# Fitting a Nanobody to the Co-chaperonin GroES

This site poses a problem of mixed chemistry. Charged side chains, hydrophobic patches and exposed loop backbone lie close together, and a binder must cover the nonpolar surface without stranding the polar groups. The target is the co-chaperonin GroES from an uncultured virus, and the binder is a nanobody. Every structure and outcome here is computed, and none has been confirmed by experiment.

Target sequence: MADAKLDFQPYGGWVILPNPAAKKRESGIILEDDVANKLRTNVLEVLAVGPDCRQTQVGDTVMVDPSSEAMIVHINEVSYLFVNEFQILGKF

Starting nanobody: QVQLVQSGGGLVQAGGSLRLSCAASVRLASNYILGWYRQAPGKQRELVADIDSAGDAIYADSGKGRFTISRDNAKNTVYLQMNRLKPEDTAVYYCHAVNILDLDDEAWGQGTQVTVSS

Numbering runs sequentially along each chain and follows no antibody scheme. In the starting model, the binder's CDR1 loop meets target Glu69 and Ala70, CDR2 surrounds target Arg25, and CDR3 runs along target Thr41. Each round mutates the baseline, the best design so far.

## Round 1: Position 33

Changing isoleucine 33 to alanine in CDR1 gives a variant predicted to bind less well than the baseline. Ile33 packs against target Arg25, whereas alanine keeps no stable contact, and binder Asn31 also stops packing on target Ala70. A methyl group is probably too short to reach the arginine.

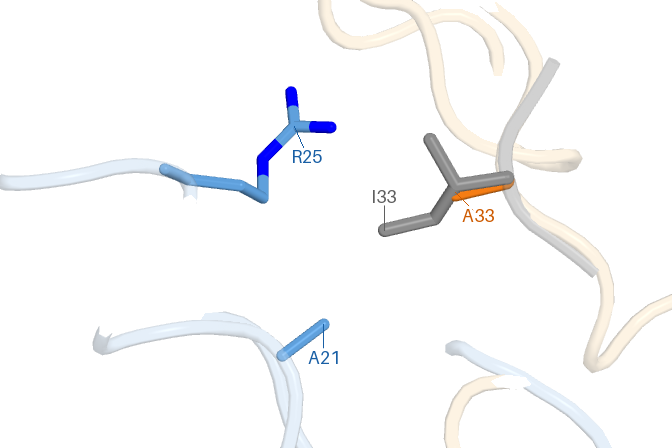
Isoleucine 33 to alanine near target Ala21 and Arg25, with the old side chain gray, the new one orange and target residues blue. Throughout, dashed lines are the polar contacts of just the one model drawn; the text follows the consensus of the predictions, so the two can differ.

## Round 2: Position 30

With serine 30 changed to asparagine in CDR1, the modelled grip is about as tight as before. Serine's hydrogen bond to the backbone of target Ala70 gives way to glancing contacts along Glu69 to Ile72, so that bond appears dispensable. The baseline stays.

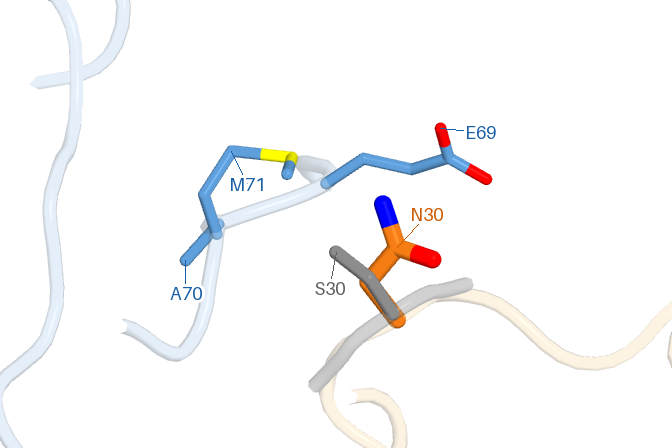
Serine 30 to asparagine beside target Glu69, Ala70 and Met71.

## Round 3: Positions 31, 51, 101 and 103

Together, asparagine 31 to tryptophan, isoleucine 51 to glutamate, leucine 101 to serine and leucine 103 to glutamine are expected to lower affinity sharply. In the baseline, Asn31 bonds to target Ala70, Ile51 grazes Arg25, Leu101 packs against Asn42, Pro66 and Leu81, and Leu103 against Lys38 and Thr41. The variant cannot be placed reliably on the target. Making the CDR3 leucines polar may contribute, but no single mutation can be blamed.

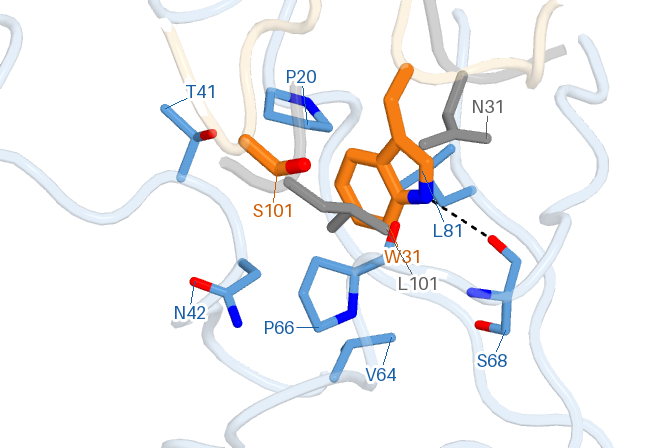
Asparagine 31 to tryptophan and leucine 101 to serine, with target residues including Thr41, Asn42, Pro66 and Leu81.

## Round 4: Positions 100 and 102

Isoleucine 100 to phenylalanine and aspartate 102 to leucine, evaluated together in CDR3, hurt predicted binding. Phe100 still packs against target Pro20, Ala21, Ile72 and Leu81, and Leu102 reaches Pro66, but both positions lose their backbone hydrogen bonds to Thr41. The bulkier pair may push the loop out of register.

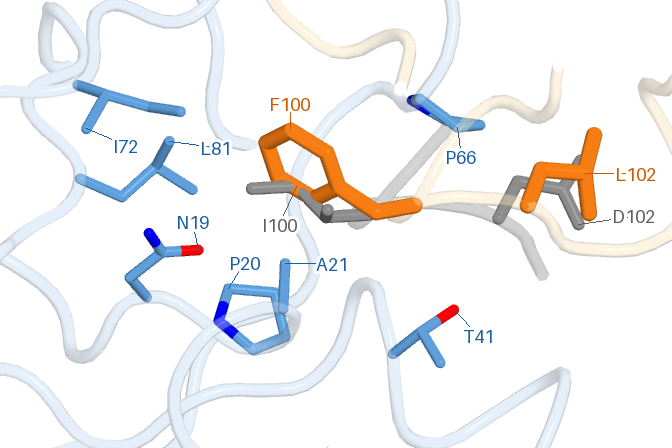
Isoleucine 100 to phenylalanine and aspartate 102 to leucine near target Ala21, Thr41, Pro66, Ile72 and Leu81.

## Round 5: Position 102

For aspartate 102 to glycine alone, the computed call is worse binding. The backbone bond to target Thr41 survives, so the contacts do not explain the loss. Added flexibility or lost charge could be responsible.

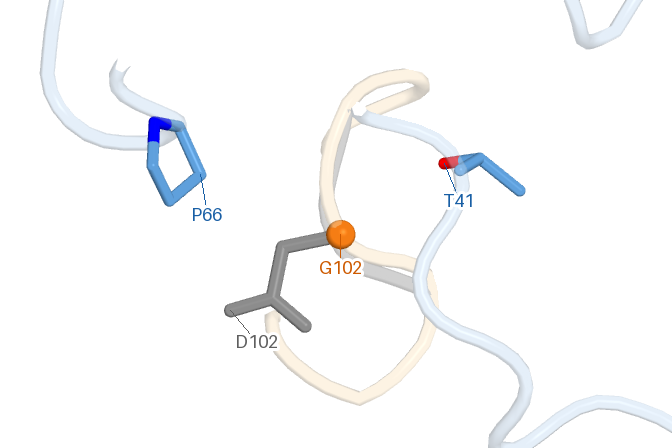
Aspartate 102 to glycine beside target Thr41 and Pro66.

## Round 6: Positions 50, 56, 58 and 101

This round combines aspartate 50 to serine, aspartate 56 to glutamate and isoleucine 58 to valine in CDR2 with leucine 101 to tyrosine in CDR3. Of baseline and variant, the better predicted binder is the baseline.

Positions 50 and 56 lose their salt bridges to target Arg25, though Val58 still packs there. Tyr101 spreads onto target Val64, Ser68 and Ala70 and bonds to the Glu69 backbone, while binder Arg27 loses its salt bridge to Glu69. The wider packing may not repay the lost charge pairing.

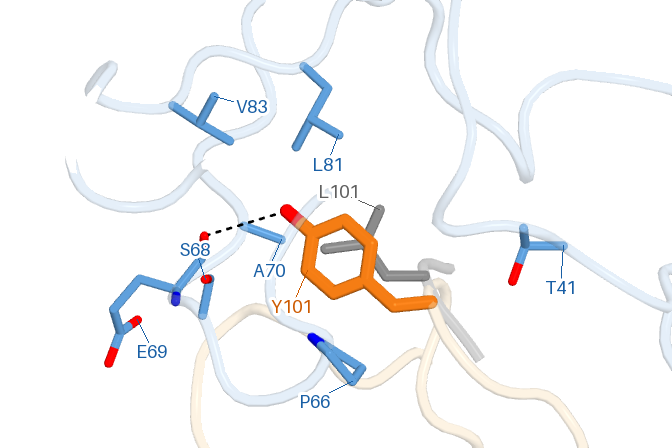
Leucine 101 to tyrosine among target residues including Thr41, Pro66, Ser68, Glu69 and Ala70.

## Round 7: Position 106

Changing glutamate 106 to valine in CDR3 tightens the modelled grip, and this variant becomes the baseline. Glu106 only brushes target Glu32 and Val35, whereas valine packs against Glu32. Binder His96 gains a hydrogen bond to Glu32, and Trp108 packs on target Ile30. Removing a negative charge near another plausibly relieves repulsion.

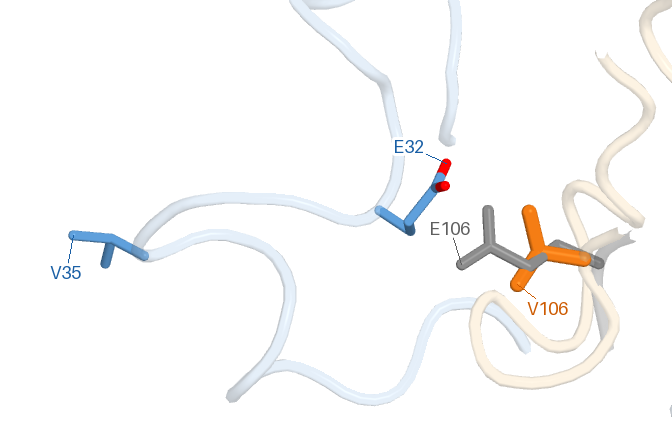
Glutamate 106 to valine near target Glu32 and Val35.

## Round 8: Position 30

On the new baseline, serine 30 to asparagine is expected to leave affinity essentially intact. The bond to target Ala70 is exchanged for packing and a hydrogen bond with Glu69, apparently an even trade. The baseline keeps serine.

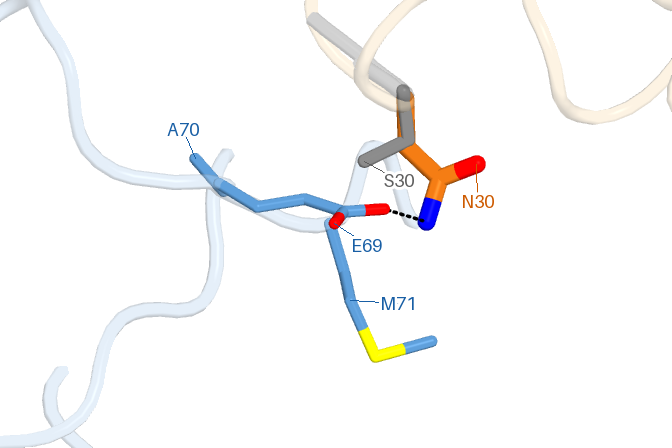
Serine 30 to asparagine with target Glu69, Ala70 and Met71.

## Round 9: Positions 30, 33, 103 and 104

Serine 30 to asparagine, isoleucine 33 to leucine, leucine 103 to phenylalanine and aspartate 104 to glycine together help predicted binding, and all are carried forward.

Leu103 packs on target Glu32 and Thr41, while the larger Phe103 ring lies against Ala21, Lys24, Leu31, Ala36, Leu39 and Thr41, a largely nonpolar surface. Leu33 packs on Arg25, which Ile33 only grazes in this baseline. Asn30 and Gly104 touch the target lightly, and Val106 loses its packing on Glu32. Burying the ring is an attractive explanation, but it is not tested alone.

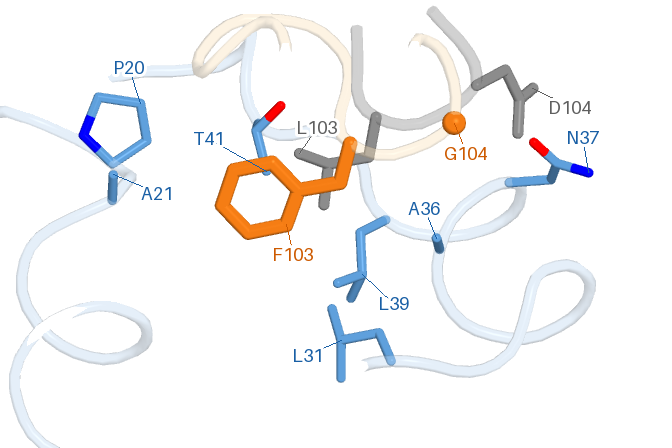
Leucine 103 to phenylalanine and aspartate 104 to glycine near target Ala21, Leu31, Ala36, Asn37, Leu39 and Thr41.

## Round 10: Positions 50, 100, 101 and 102

For aspartate 50 to serine, isoleucine 100 to methionine, leucine 101 to isoleucine and aspartate 102 to asparagine, the computed call is far worse binding. Ser50 offers target Arg25 hydrogen bonds in place of a salt bridge. Met100 loses target Pro20, Leu81 and the backbone bond to Thr41, and Ile101 loses Asn42. Asn102 keeps its backbone bond but has no charge. These losses may add up.

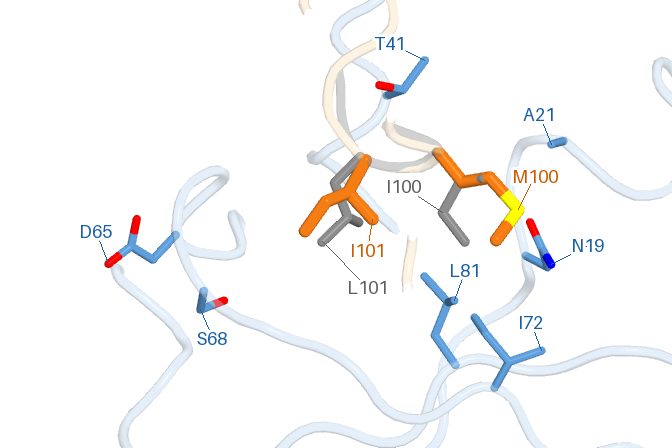
Leucine 101 to isoleucine and isoleucine 100 to methionine near target Ala21, Thr41, Ile72 and Leu81.

## Round 11: Positions 30 and 104

Asparagine 30 to lysine with glycine 104 to leucine leaves the baseline the better predicted binder by a wide margin. Lys30 merely skims target Ala70 and Ile72, and Leu104 loses glycine's light contact with Ala36 and Asn37. Elsewhere, target Arg25 loses its salt bridge with binder Asp52 and its packing with Leu33, suggesting that the binder shifts.

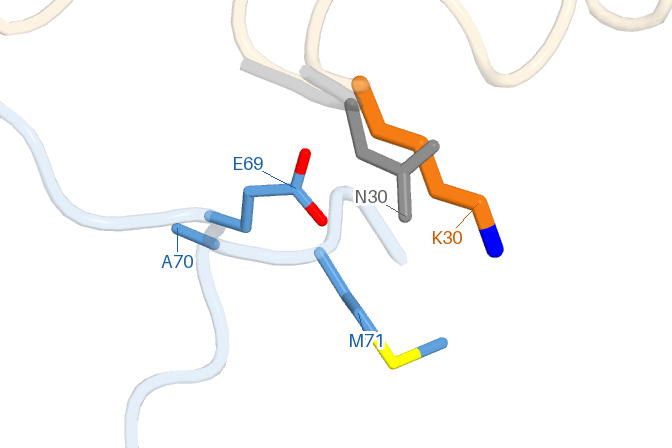
Asparagine 30 to lysine beside target Glu69, Ala70 and Met71.

## Round 12: Positions 102 and 105

With aspartate 102 to glutamate and aspartate 105 to asparagine, the modelled grip is about the same, so the baseline stays. Glu102 keeps the backbone bond to target Thr41, and neither residue at 105 makes lasting contact. Tolerance of glutamate, unlike glycine, hints that an acid suits position 102.

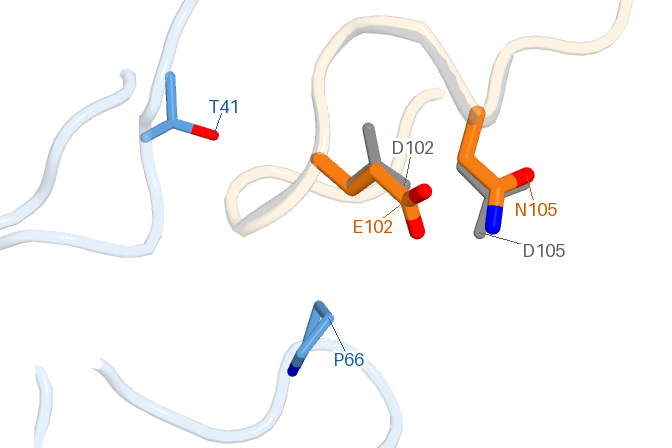
Aspartate 102 to glutamate and aspartate 105 to asparagine, with target Thr41 and Pro66.

## Round 13: Positions 30 and 31

Asparagine 30 to lysine and asparagine 31 to tryptophan are expected to lower affinity greatly. Lys30 loses steady contact, and Trp31 packs on target Ser68 and Glu69 but gives up the bond to the Ala70 backbone. Binder Leu33 slips from target Arg25 to Lys24. Large side chains may crowd this loop, though neither mutation is isolated.

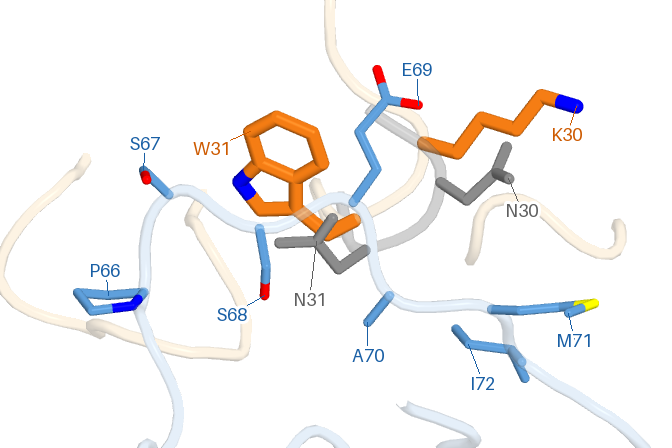
Asparagine 31 to tryptophan and asparagine 30 to lysine along target Pro66 to Ile72.

## Round 14: Positions 29 and 100

Alanine 29 to serine and isoleucine 100 to valine jointly help predicted binding and enter the baseline. Ser29 packs on target Glu69 as alanine does. Val100 gives up target Pro20 and Ile72 but keeps Ala21, Leu81 and the backbone bond to Thr41. Binder Asn30 gains a hydrogen bond to Glu69, and Asn31 bonds to the backbone of Pro66 and Ser68. Either mutation may let CDR1 settle closer.

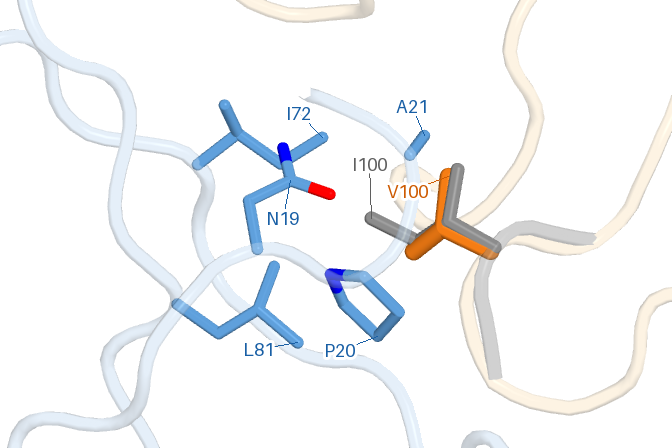
Isoleucine 100 to valine near target Pro20, Ala21, Ile72 and Leu81.

## Round 15: Position 52

For aspartate 52 to glutamate in CDR2, the computed call is worse binding. Glutamate keeps the salt bridge to target Arg25 and the bond to His74, and adds bonds to Asn19 and Ser79. However, both it and binder Ala54 lose their packing on target Ile72. The extra methylene probably spoils a close fit.

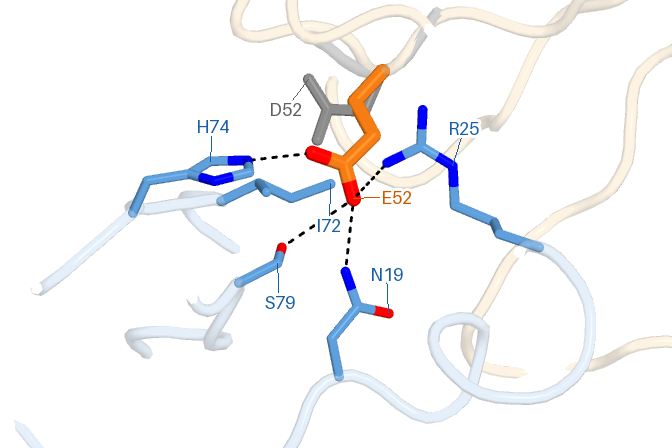
Aspartate 52 to glutamate among target Asn19, Arg25, Ile72, His74 and Ser79.

## Round 16: Position 52

Between the baseline and a variant changing aspartate 52 to tryptophan, the baseline is by far the better predicted binder. The ring packs on target Ala21, Arg25, Ile72 and His74, but forfeits aspartate's salt bridge to Arg25 and hydrogen bond to His74. Ala54 again leaves Ile72. Both length and charge seem to matter here.

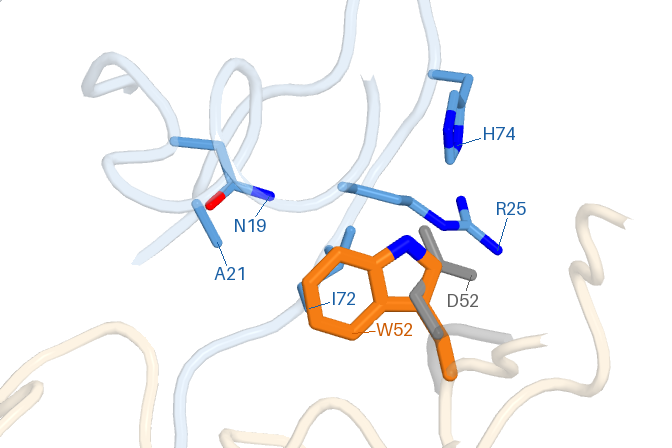
Aspartate 52 to tryptophan among target Asn19, Ala21, Arg25, Ile72 and His74.

## What the target asks of a binder

The best design comes from round 14 and carries Ser29, Asn30, Leu33, Val100, Phe103, Gly104 and Val106. Its interface is confidently modelled, and it is predicted to bind far better than the starting nanobody.

Final nanobody: QVQLVQSGGGLVQAGGSLRLSCAASVRLSNNYLLGWYRQAPGKQRELVADIDSAGDAIYADSGKGRFTISRDNAKNTVYLQMNRLKPEDTAVYYCHAVNVLDFGDVAWGQGTQVTVSS

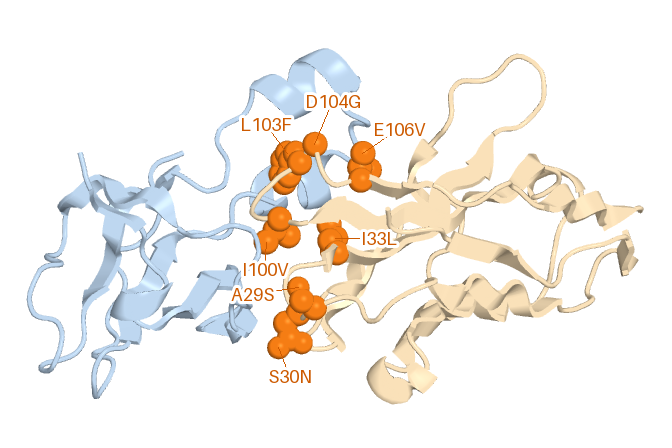
The whole final complex, with the target pale blue, the binder pale orange and side chains that differ from the start as orange spheres.

Around target Arg25, the predictions favor aspartates at binder positions 50, 52 and 56, with a leucine-sized hydrophobe at 33. The evidence is most direct at 52, where even glutamate fares worse.

In CDR3, they favor keeping the backbone of positions 100 to 102 bonded to target Thr41, with a compact branched residue at 100, leucine at 101, an acid at 102, and an aromatic ring at 103 followed by glycine. In CDR1, small polar residues suit the target's Pro66 to Ala70 loop, and Arg27 pairs with Glu69. Many of these preferences rest on combined mutations and remain tentative.

The predictions argue against an acid at 106 near target Glu32, large residues at 30, 31 or 52, and trimming 33 to alanine or 102 to glycine. They also caution against trading salt bridges or backbone hydrogen bonds for extra packing.